# Mutating a helical minibinder against an actinomycete ferritin

The starting design is a 69-residue minibinder that lays two helices against a helical face of its target, a ferritin from Actinomycetes.

Target sequence: MAKTRKFAELLQNQIRHEFTAAQQYTALAVWFDARDLPRLAKRFYRQSIEERNHALAMVRYLLDRNEPVSIPGTGEVRNDFSSVHEAIELALAQERAVTADIEAMAKAARLEEDYLGEQFVHWFLKEQVEEVSRMSTLLTVVERAGGNLFEVENHLFREQGTETEDAPDMPPVAGGKL

Starting binder: MKSENEELFERIIKLLEEFIEVYQKMLKEAEEKGDDSAAGRIKAILENLISDKAYVMSKARRQLERARR

Predicted starting complex, target first:
Amino acid sequence: MAKTRKFAELLQNQIRHEFTAAQQYTALAVWFDARDLPRLAKRFYRQSIEERNHALAMVRYLLDRNEPVSIPGTGEVRNDFSSVHEAIELALAQERAVTADIEAMAKAARLEEDYLGEQFVHWFLKEQVEEVSRMSTLLTVVERAGGNLFEVENHLFREQGTETEDAPDMPPVAGGKL
Amino acid sequence: MKSENEELFERIIKLLEEFIEVYQKMLKEAEEKGDDSAAGRIKAILENLISDKAYVMSKARRQLERARR
Repeated sequence: MAKTRKFAELLQNQIRHEFTAAQQYTALAVWFDARDLPRLAKRFYRQSIEERNHALAMVRYLLDRNEPVSIPGTGEVRNDFSSVHEAIELALAQERAVTADIEAMAKAARLEEDYLGEQFVHWFLKEQVEEVSRMSTLLTVVERAGGNLFEVENHLFREQGTETEDAPDMPPVAGGKL
Repeated sequence: MKSENEELFERIIKLLEEFIEVYQKMLKEAEEKGDDSAAGRIKAILENLISDKAYVMSKARRQLERARR
């Protein structure tokens, strides 16, 4: 009753998680870049920008509601991996964890009857289905390549221009979507 | 046996179904009160939720079909 978890508090915490995800994807991109895997590197540099856009959409939402917003530091990220497979496994696990966070936000908005919050979070639920699907597919490609990293890079080259974009109707991004 | 992805997608679909049920109840209440303005707004929200659910179901199905190939 007096302890009702507020949607806005979860959203503020999620801003940290989204910025942390962006930083983690930059670390993955740099790791791939250092190993001369340029298409994997490019994919994760772009993914980092998408996660920053997610964080700033949440910032924009709080600003539009005249709510306080803080820009937090990030959590720790991993910089070392034993294989491309391990790096992609971490990316998939991170997307699943973010999905669970978004589900918790959706439940909080419902319990509080925060219908604007519910509408806002619906976009992220759709986006997380895309994110989990994309990372799962990439992991499958890595597994089927059987250690042939050129096959992974060729797969990414062939998919260029046919990749699915963000889910439709992304909320406004503070400072504009990059 | 359900994969982690299948379980995740099912949880998201269930959340959307629960939202739809809430708004269906609200629509019924607005219609019983004769509040046509509220009923119209609730109908628009329901249409969006139903579309969102269909989108998620379609993406989930396509991802599972790709995994079989």

Binder helix 1 rests Leu8, Phe9 and Ile12 on a largely nonpolar patch formed by target Thr99, Leu125, Val129 and Val132. Alongside, binder Glu4, Arg11 and Glu18 form salt bridges with target Arg96, Glu103 and Arg110, respectively. Farther along, binder Phe19 and Tyr23 reach the region around target Tyr115 and Glu118. Helix 2 pairs binder Asp52 with target Lys126 and binder Lys59 with target Glu130.

All structures and effects described here are predictions from models, and none has been checked by experiment. Every mutation is in the binder, and each variant is compared with its parent, the best design up to that point.

## p.Asn5Arg and p.Tyr55Phe

Together, p.Asn5Arg and p.Tyr55Phe are predicted to be severely damaging. In the parent, binder Asn5 hydrogen-bonds to target Arg96 and Ser136, while binder Tyr55 lies against target Lys126, Ala167 and Pro168. The variant cannot be placed reliably on the target, so its contacts are unknown. A new arginine beside Arg96 could be repelled, but its effect cannot be separated from the loss of the tyrosine hydroxyl.

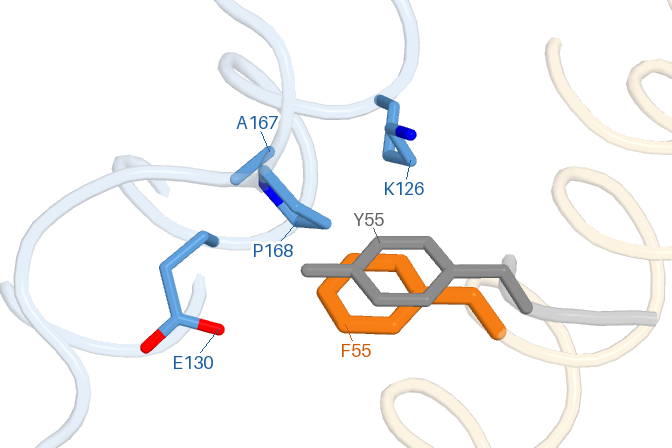
The p.Tyr55Phe site, with the old side chain in gray, the new one in orange, and target Lys126, Glu130, Ala167 and Pro168 in blue. Dashes in these pictures mark polar contacts in a single prediction; the text follows the consensus of the predictions, so the two can differ.

## p.Arg11Ser

The p.Arg11Ser mutation is predicted to be tolerated, with essentially no net change. Binder Arg11 loses its salt bridge to target Glu103, but serine hydrogen-bonds to the same residue, and binder Ile12 adds packing and a backbone hydrogen bond there. These contacts may offset the lost charge pair. The parent keeps Arg11.

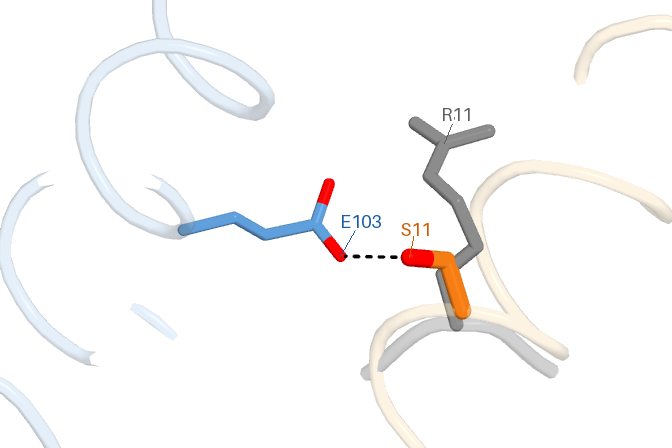
The p.Arg11Ser site with target Glu103.

## p.Ile12Arg and p.Lys59Leu

Combining p.Ile12Arg with p.Lys59Leu is predicted to be highly damaging. The parent's Ile12 sits among target Thr99, Leu125 and Val129, and its Lys59 pairs with target Glu130. No dependable bound arrangement emerges for the variant. Putting a charge into a nonpolar patch is a plausible cause, although removing the salt bridge may contribute.

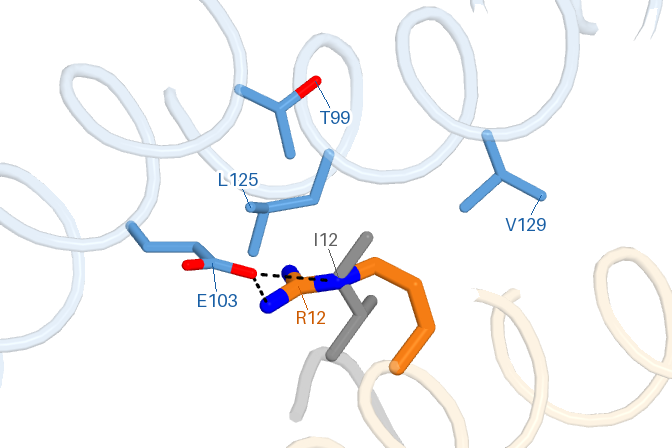
The p.Ile12Arg site with target Thr99, Glu103, Leu125 and Val129.

## p.Ile12Phe and p.Asp52Tyr

For p.Ile12Phe with p.Asp52Tyr, the predicted effect is severely damaging. Aromatic rings replace both the isoleucine on the nonpolar patch and the aspartate paired with target Lys126, and the binder's placement becomes uncertain. Either ring may be too bulky for its site.

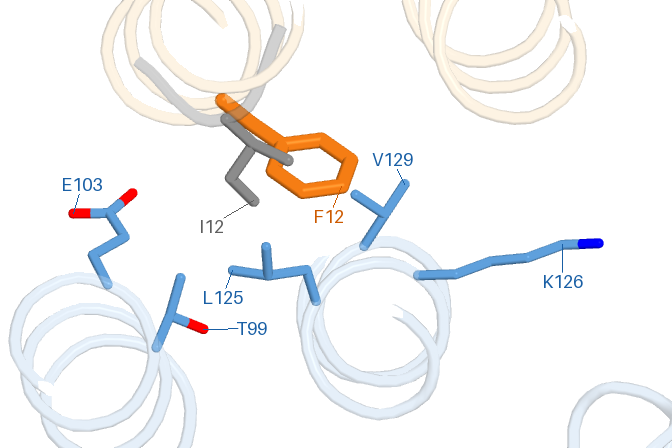
The p.Ile12Phe site with target Thr99, Glu103, Leu125, Lys126 and Val129.

## p.Tyr23Pro and p.Val56Leu

The pair p.Tyr23Pro and p.Val56Leu is predicted to be damaging. Binder Tyr23 touches target Tyr115 and hydrogen-bonds to Glu118, whereas proline makes no lasting contact. Binder Leu56 retains valine's contact with target Val129 but loses Lys126. Binder Phe19 also comes away from target Arg110 and His122, perhaps because proline, which lacks a backbone amide hydrogen, distorts helix 1.

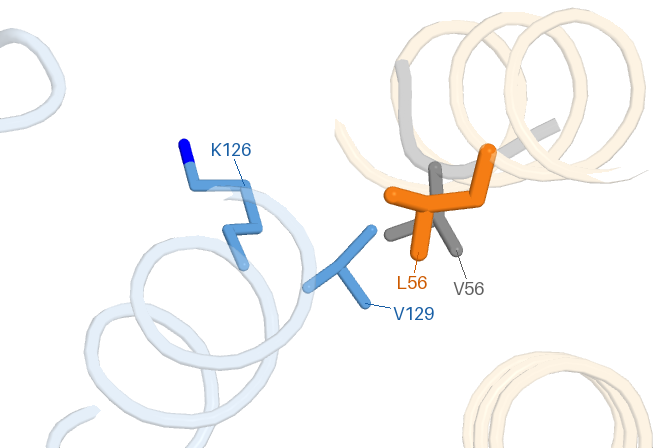
The p.Val56Leu site with target Lys126 and Val129.

## p.Glu18Lys

The charge reversal p.Glu18Lys is predicted to be tolerated and roughly neutral. The salt bridge to target Arg110 gives way to a glancing contact, and binder Phe19 loses target His122. This charge pair apparently contributes little, as is common for salt bridges exposed to water. The starting design remains the parent.

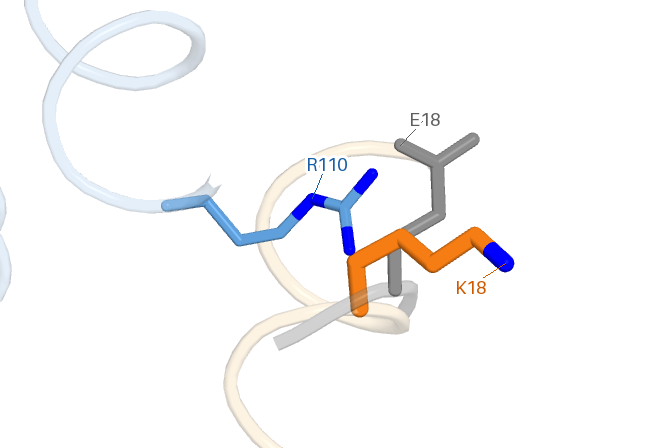
The p.Glu18Lys site with target Arg110.

## p.Tyr23His

On its own, p.Tyr23His is predicted to be advantageous. Tyrosine's packing against target Tyr115 and hydrogen bond to Glu118 disappear, and histidine finds no persistent partner, so the contacts do not explain the gain. The result does suggest that losing these contacts is not what harms the earlier proline variant. His23 is carried forward.

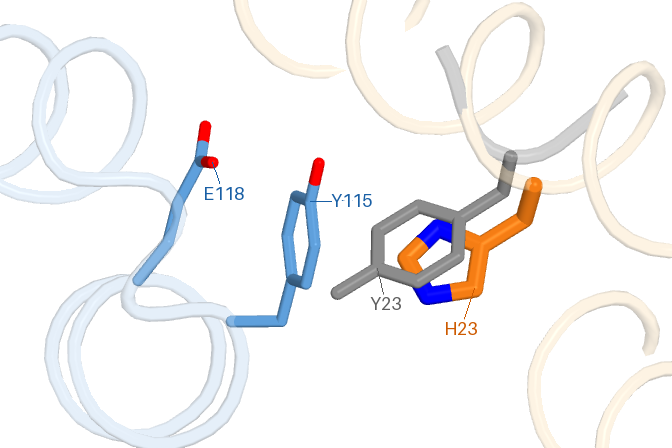
The p.Tyr23His site with target Tyr115 and Glu118.

## p.Phe9Asp and p.Gln63His

Introducing p.Phe9Asp and p.Gln63His is predicted to be damaging. Binder Phe9 covers target Val129 and Val132, while aspartate only grazes Val129. Binder His63 keeps glutamine's contact with target Ser133, moves a hydrogen bond from Thr137 to Ser133, and reaches Val129. Among other shifts, binder Tyr55 loses a hydrogen bond to target Glu130. Replacing a ring with a charge beside two valines is the likelier liability, though neither mutation is tested alone.

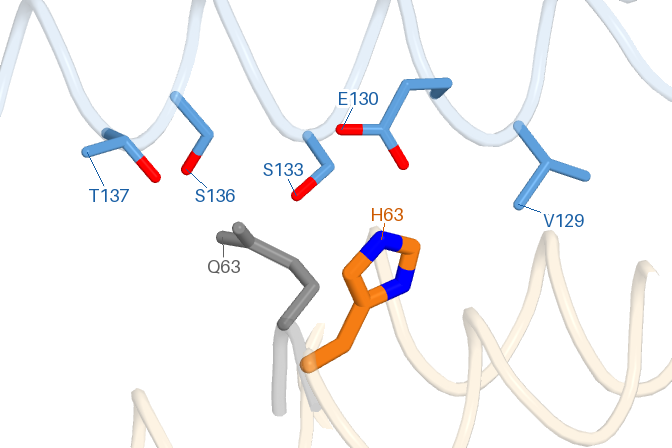
The p.Gln63His site with target Val129, Glu130, Ser133, Ser136 and Thr137.

## p.Glu4Lys and p.Leu15Trp

With p.Glu4Lys and p.Leu15Trp, the predicted effect is damaging. Binder Lys4 puts a positive charge beside target Arg96, where glutamate forms a salt bridge. Binder Trp15 trades leucine's packing on target Glu103 and Lys107 for Ala106, Arg110, His122 and Leu125, and hydrogen-bonds to Glu118. Meanwhile, binder Phe9 loses target Val132. Repulsion or disturbed packing may outweigh the broader reach of tryptophan.

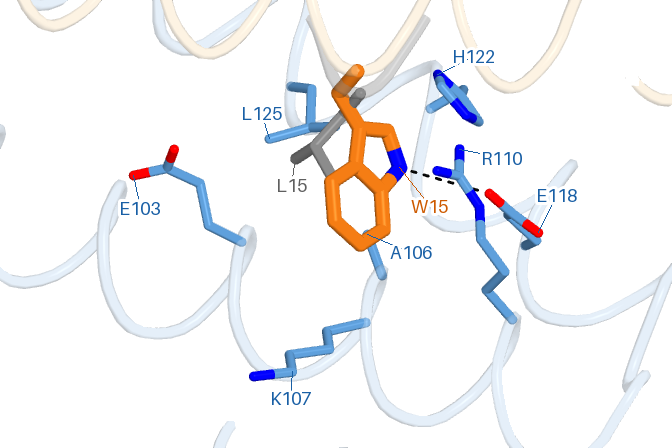
The p.Leu15Trp site with target Glu103, Ala106, Lys107, Arg110, Glu118, His122 and Leu125.

## p.Leu8Tyr and p.Ile12Leu

Pairing p.Leu8Tyr with p.Ile12Leu is predicted to be strongly damaging. In the parent, binder Leu8 meets target Arg96 and Thr99, and binder Ile12 meets target Leu125 and Val129. The variant yields no trustworthy complex. Both replacements are largely hydrophobic, which suggests that size and shape also matter on this patch.

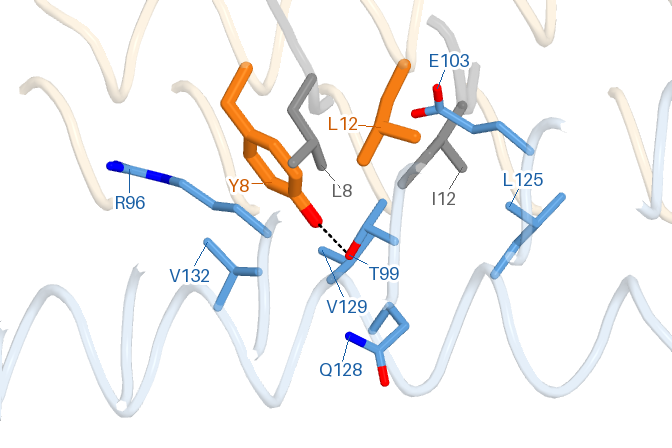
The p.Leu8Tyr and p.Ile12Leu sites with target Arg96, Thr99, Leu125, Val129 and Val132 among the residues shown.

## p.Asp52Glu

Lengthening one side chain through p.Asp52Glu is predicted to be damaging. Despite keeping the charge, glutamate loses the salt bridge to target Lys126 and lies against His122. Binder Ile12 shifts from target Val129 toward Glu103, binder Leu15 leaves Glu103, and binder Glu18 loses its bridge to target Arg110. The extra methylene appears to alter how the whole binder sits.

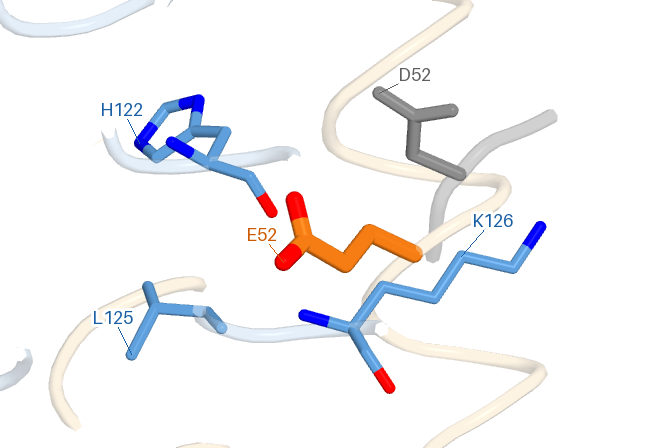
The p.Asp52Glu site with target His122, Leu125 and Lys126.

## p.Arg62Glu and p.Leu64Ala

The helix 2 mutations p.Arg62Glu and p.Leu64Ala are jointly predicted to be advantageous. Neither position consistently touches the target before or after, so the interface offers no direct explanation. Both mutations join His23 in the new parent.

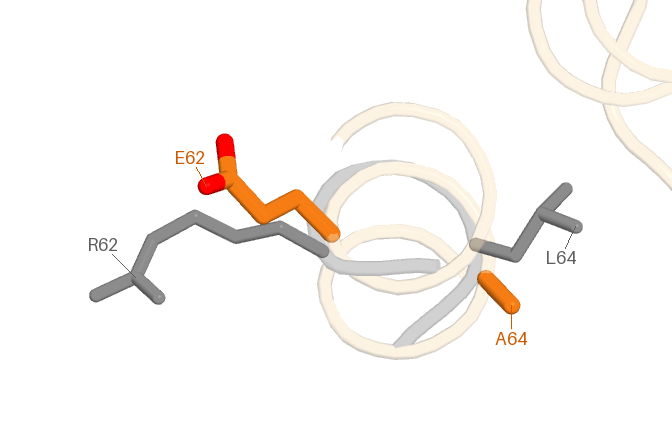
The p.Arg62Glu and p.Leu64Ala sites, with the old binder laid onto the new pose and no target residue near enough to draw.

## p.Glu4Leu and p.Gln63Lys

Adding p.Glu4Leu and p.Gln63Lys is predicted to be severely damaging. Binder Leu4 still touches target Arg96 but cannot form glutamate's salt bridge. Binder Gln63 only brushes target Ser133 and Ser136 in this parent, whereas lysine packs against Ser133 and hydrogen-bonds to Thr137. Both variants that remove Glu4 fare poorly, which points to the Arg96 bridge, although each carries a second mutation.

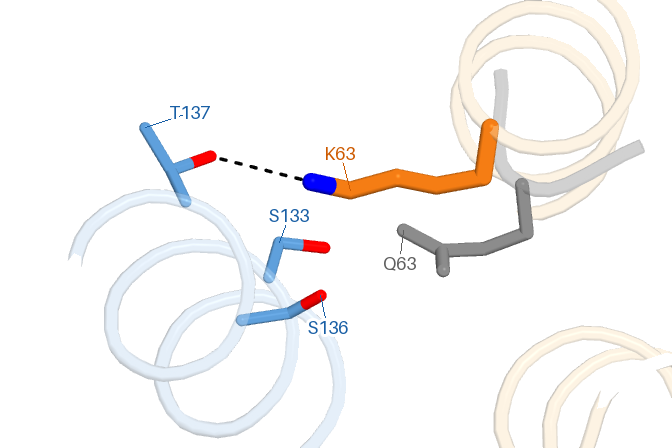
The p.Gln63Lys site with target Ser133, Ser136 and Thr137.

## p.Phe9Thr and p.Glu18Arg

In combination, p.Phe9Thr and p.Glu18Arg are predicted to be highly damaging. Binder Thr9 scarcely reaches target Val129 and leaves Val132, while binder Arg18 loses the bridge to target Arg110. Other contacts rearrange, with binder Phe19 moving from target Glu118 to His122. Since lysine is tolerated at position 18 in an earlier parent, the missing Phe9 ring is the more probable cause.

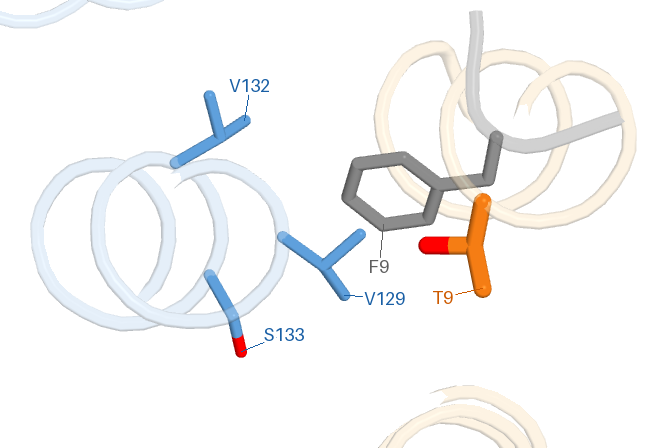
The p.Phe9Thr site with target Val129, Val132 and Ser133.

## p.Val22His and p.Gln63Glu

Together, p.Val22His and p.Gln63Glu are predicted to be advantageous. Binder Val22 has no regular target partner, but histidine packs against target Glu118 and hydrogen-bonds to it. Binder Glu63, like the glutamine it replaces, only skims the surface near target Ser136. Binder His23 and Ile45 gain contact with target Tyr115, and binder Arg66 hydrogen-bonds to target Thr140. The benefit may come from extending both ends of the interface, and both mutations are kept.

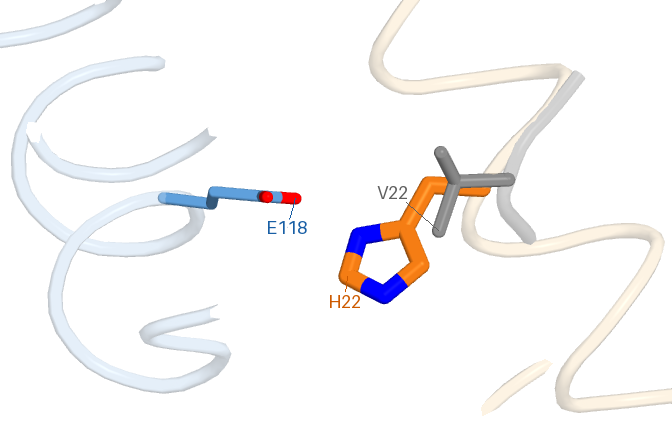
The p.Val22His site with target Glu118.

## p.Asn5Thr, p.Phe19Leu and p.Asp52Ile

The combination of p.Asn5Thr, p.Phe19Leu and p.Asp52Ile is predicted to be advantageous. Binder Thr5 keeps the hydrogen bond to target Arg96 and the contact with Val132, but loses Ser136. Binder Phe19 spans target Ala106, Arg110, Glu118, Val121 and His122, whereas leucine touches only Arg110. Binder Ile52 stays against target His122 and Lys126 without aspartate's polar bonds, plausibly suiting the ring and the lysine's hydrocarbon stem.

Binder His23 takes over from His22 in bonding to target Glu118, while binder Phe9 gains target Ser133. Repacking may explain the benefit, but no single mutation can be credited. All three are retained.

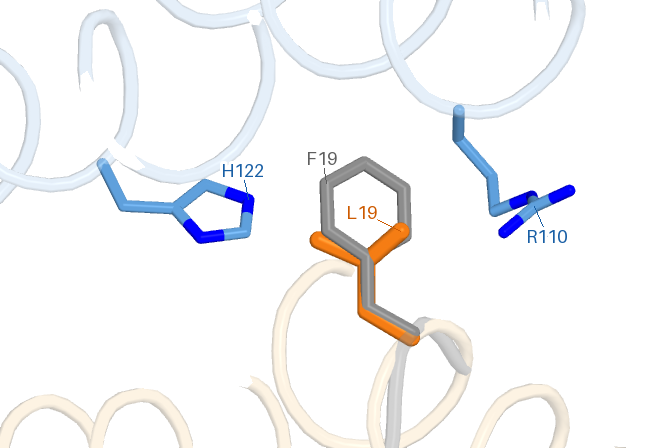
The p.Phe19Leu site with target Arg110 and His122, with the old binder laid onto the new pose.

## The resulting design

The best design overall carries p.Asn5Thr, p.Phe19Leu, p.Val22His, p.Tyr23His, p.Asp52Ile, p.Arg62Glu, p.Gln63Glu and p.Leu64Ala. This set is predicted to be strongly advantageous relative to the start, and the interface is modelled with confidence.

Final binder: MKSETEELFERIIKLLEELIEHHQKMLKEAEEKGDDSAAGRIKAILENLISIKAYVMSKAREEAERARR

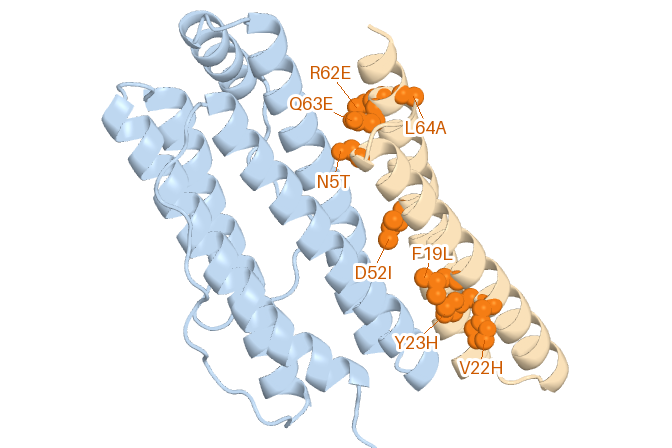
The final complex, with the target in pale blue, the binder in pale orange, and side chains that differ from the start as orange spheres.

## What the predictions favor

The predictions favor a nonpolar core of binder Leu8, Phe9 and Ile12 over target Thr99, Leu125, Val129 and Val132, flanked by binder Tyr55 and Val56. Beside it, target Arg96 appears best served by an acid at binder position 4 and a small hydrogen-bonding residue at position 5. These preferences are inferred from combined mutations.

Toward the other end, the favored binder places Leu19 against target Arg110, His22 and His23 as hydrogen-bond partners around target Arg110 and Glu118, and the compact Ile52 against target His122 and Lys126. The salt bridges from binder positions 11 and 18 each appear dispensable.

The predictions argue against charge, added bulk or loss of the Phe9 ring in the core, positive residues facing target Arg96, proline within helix 1, and glutamate at binder position 52.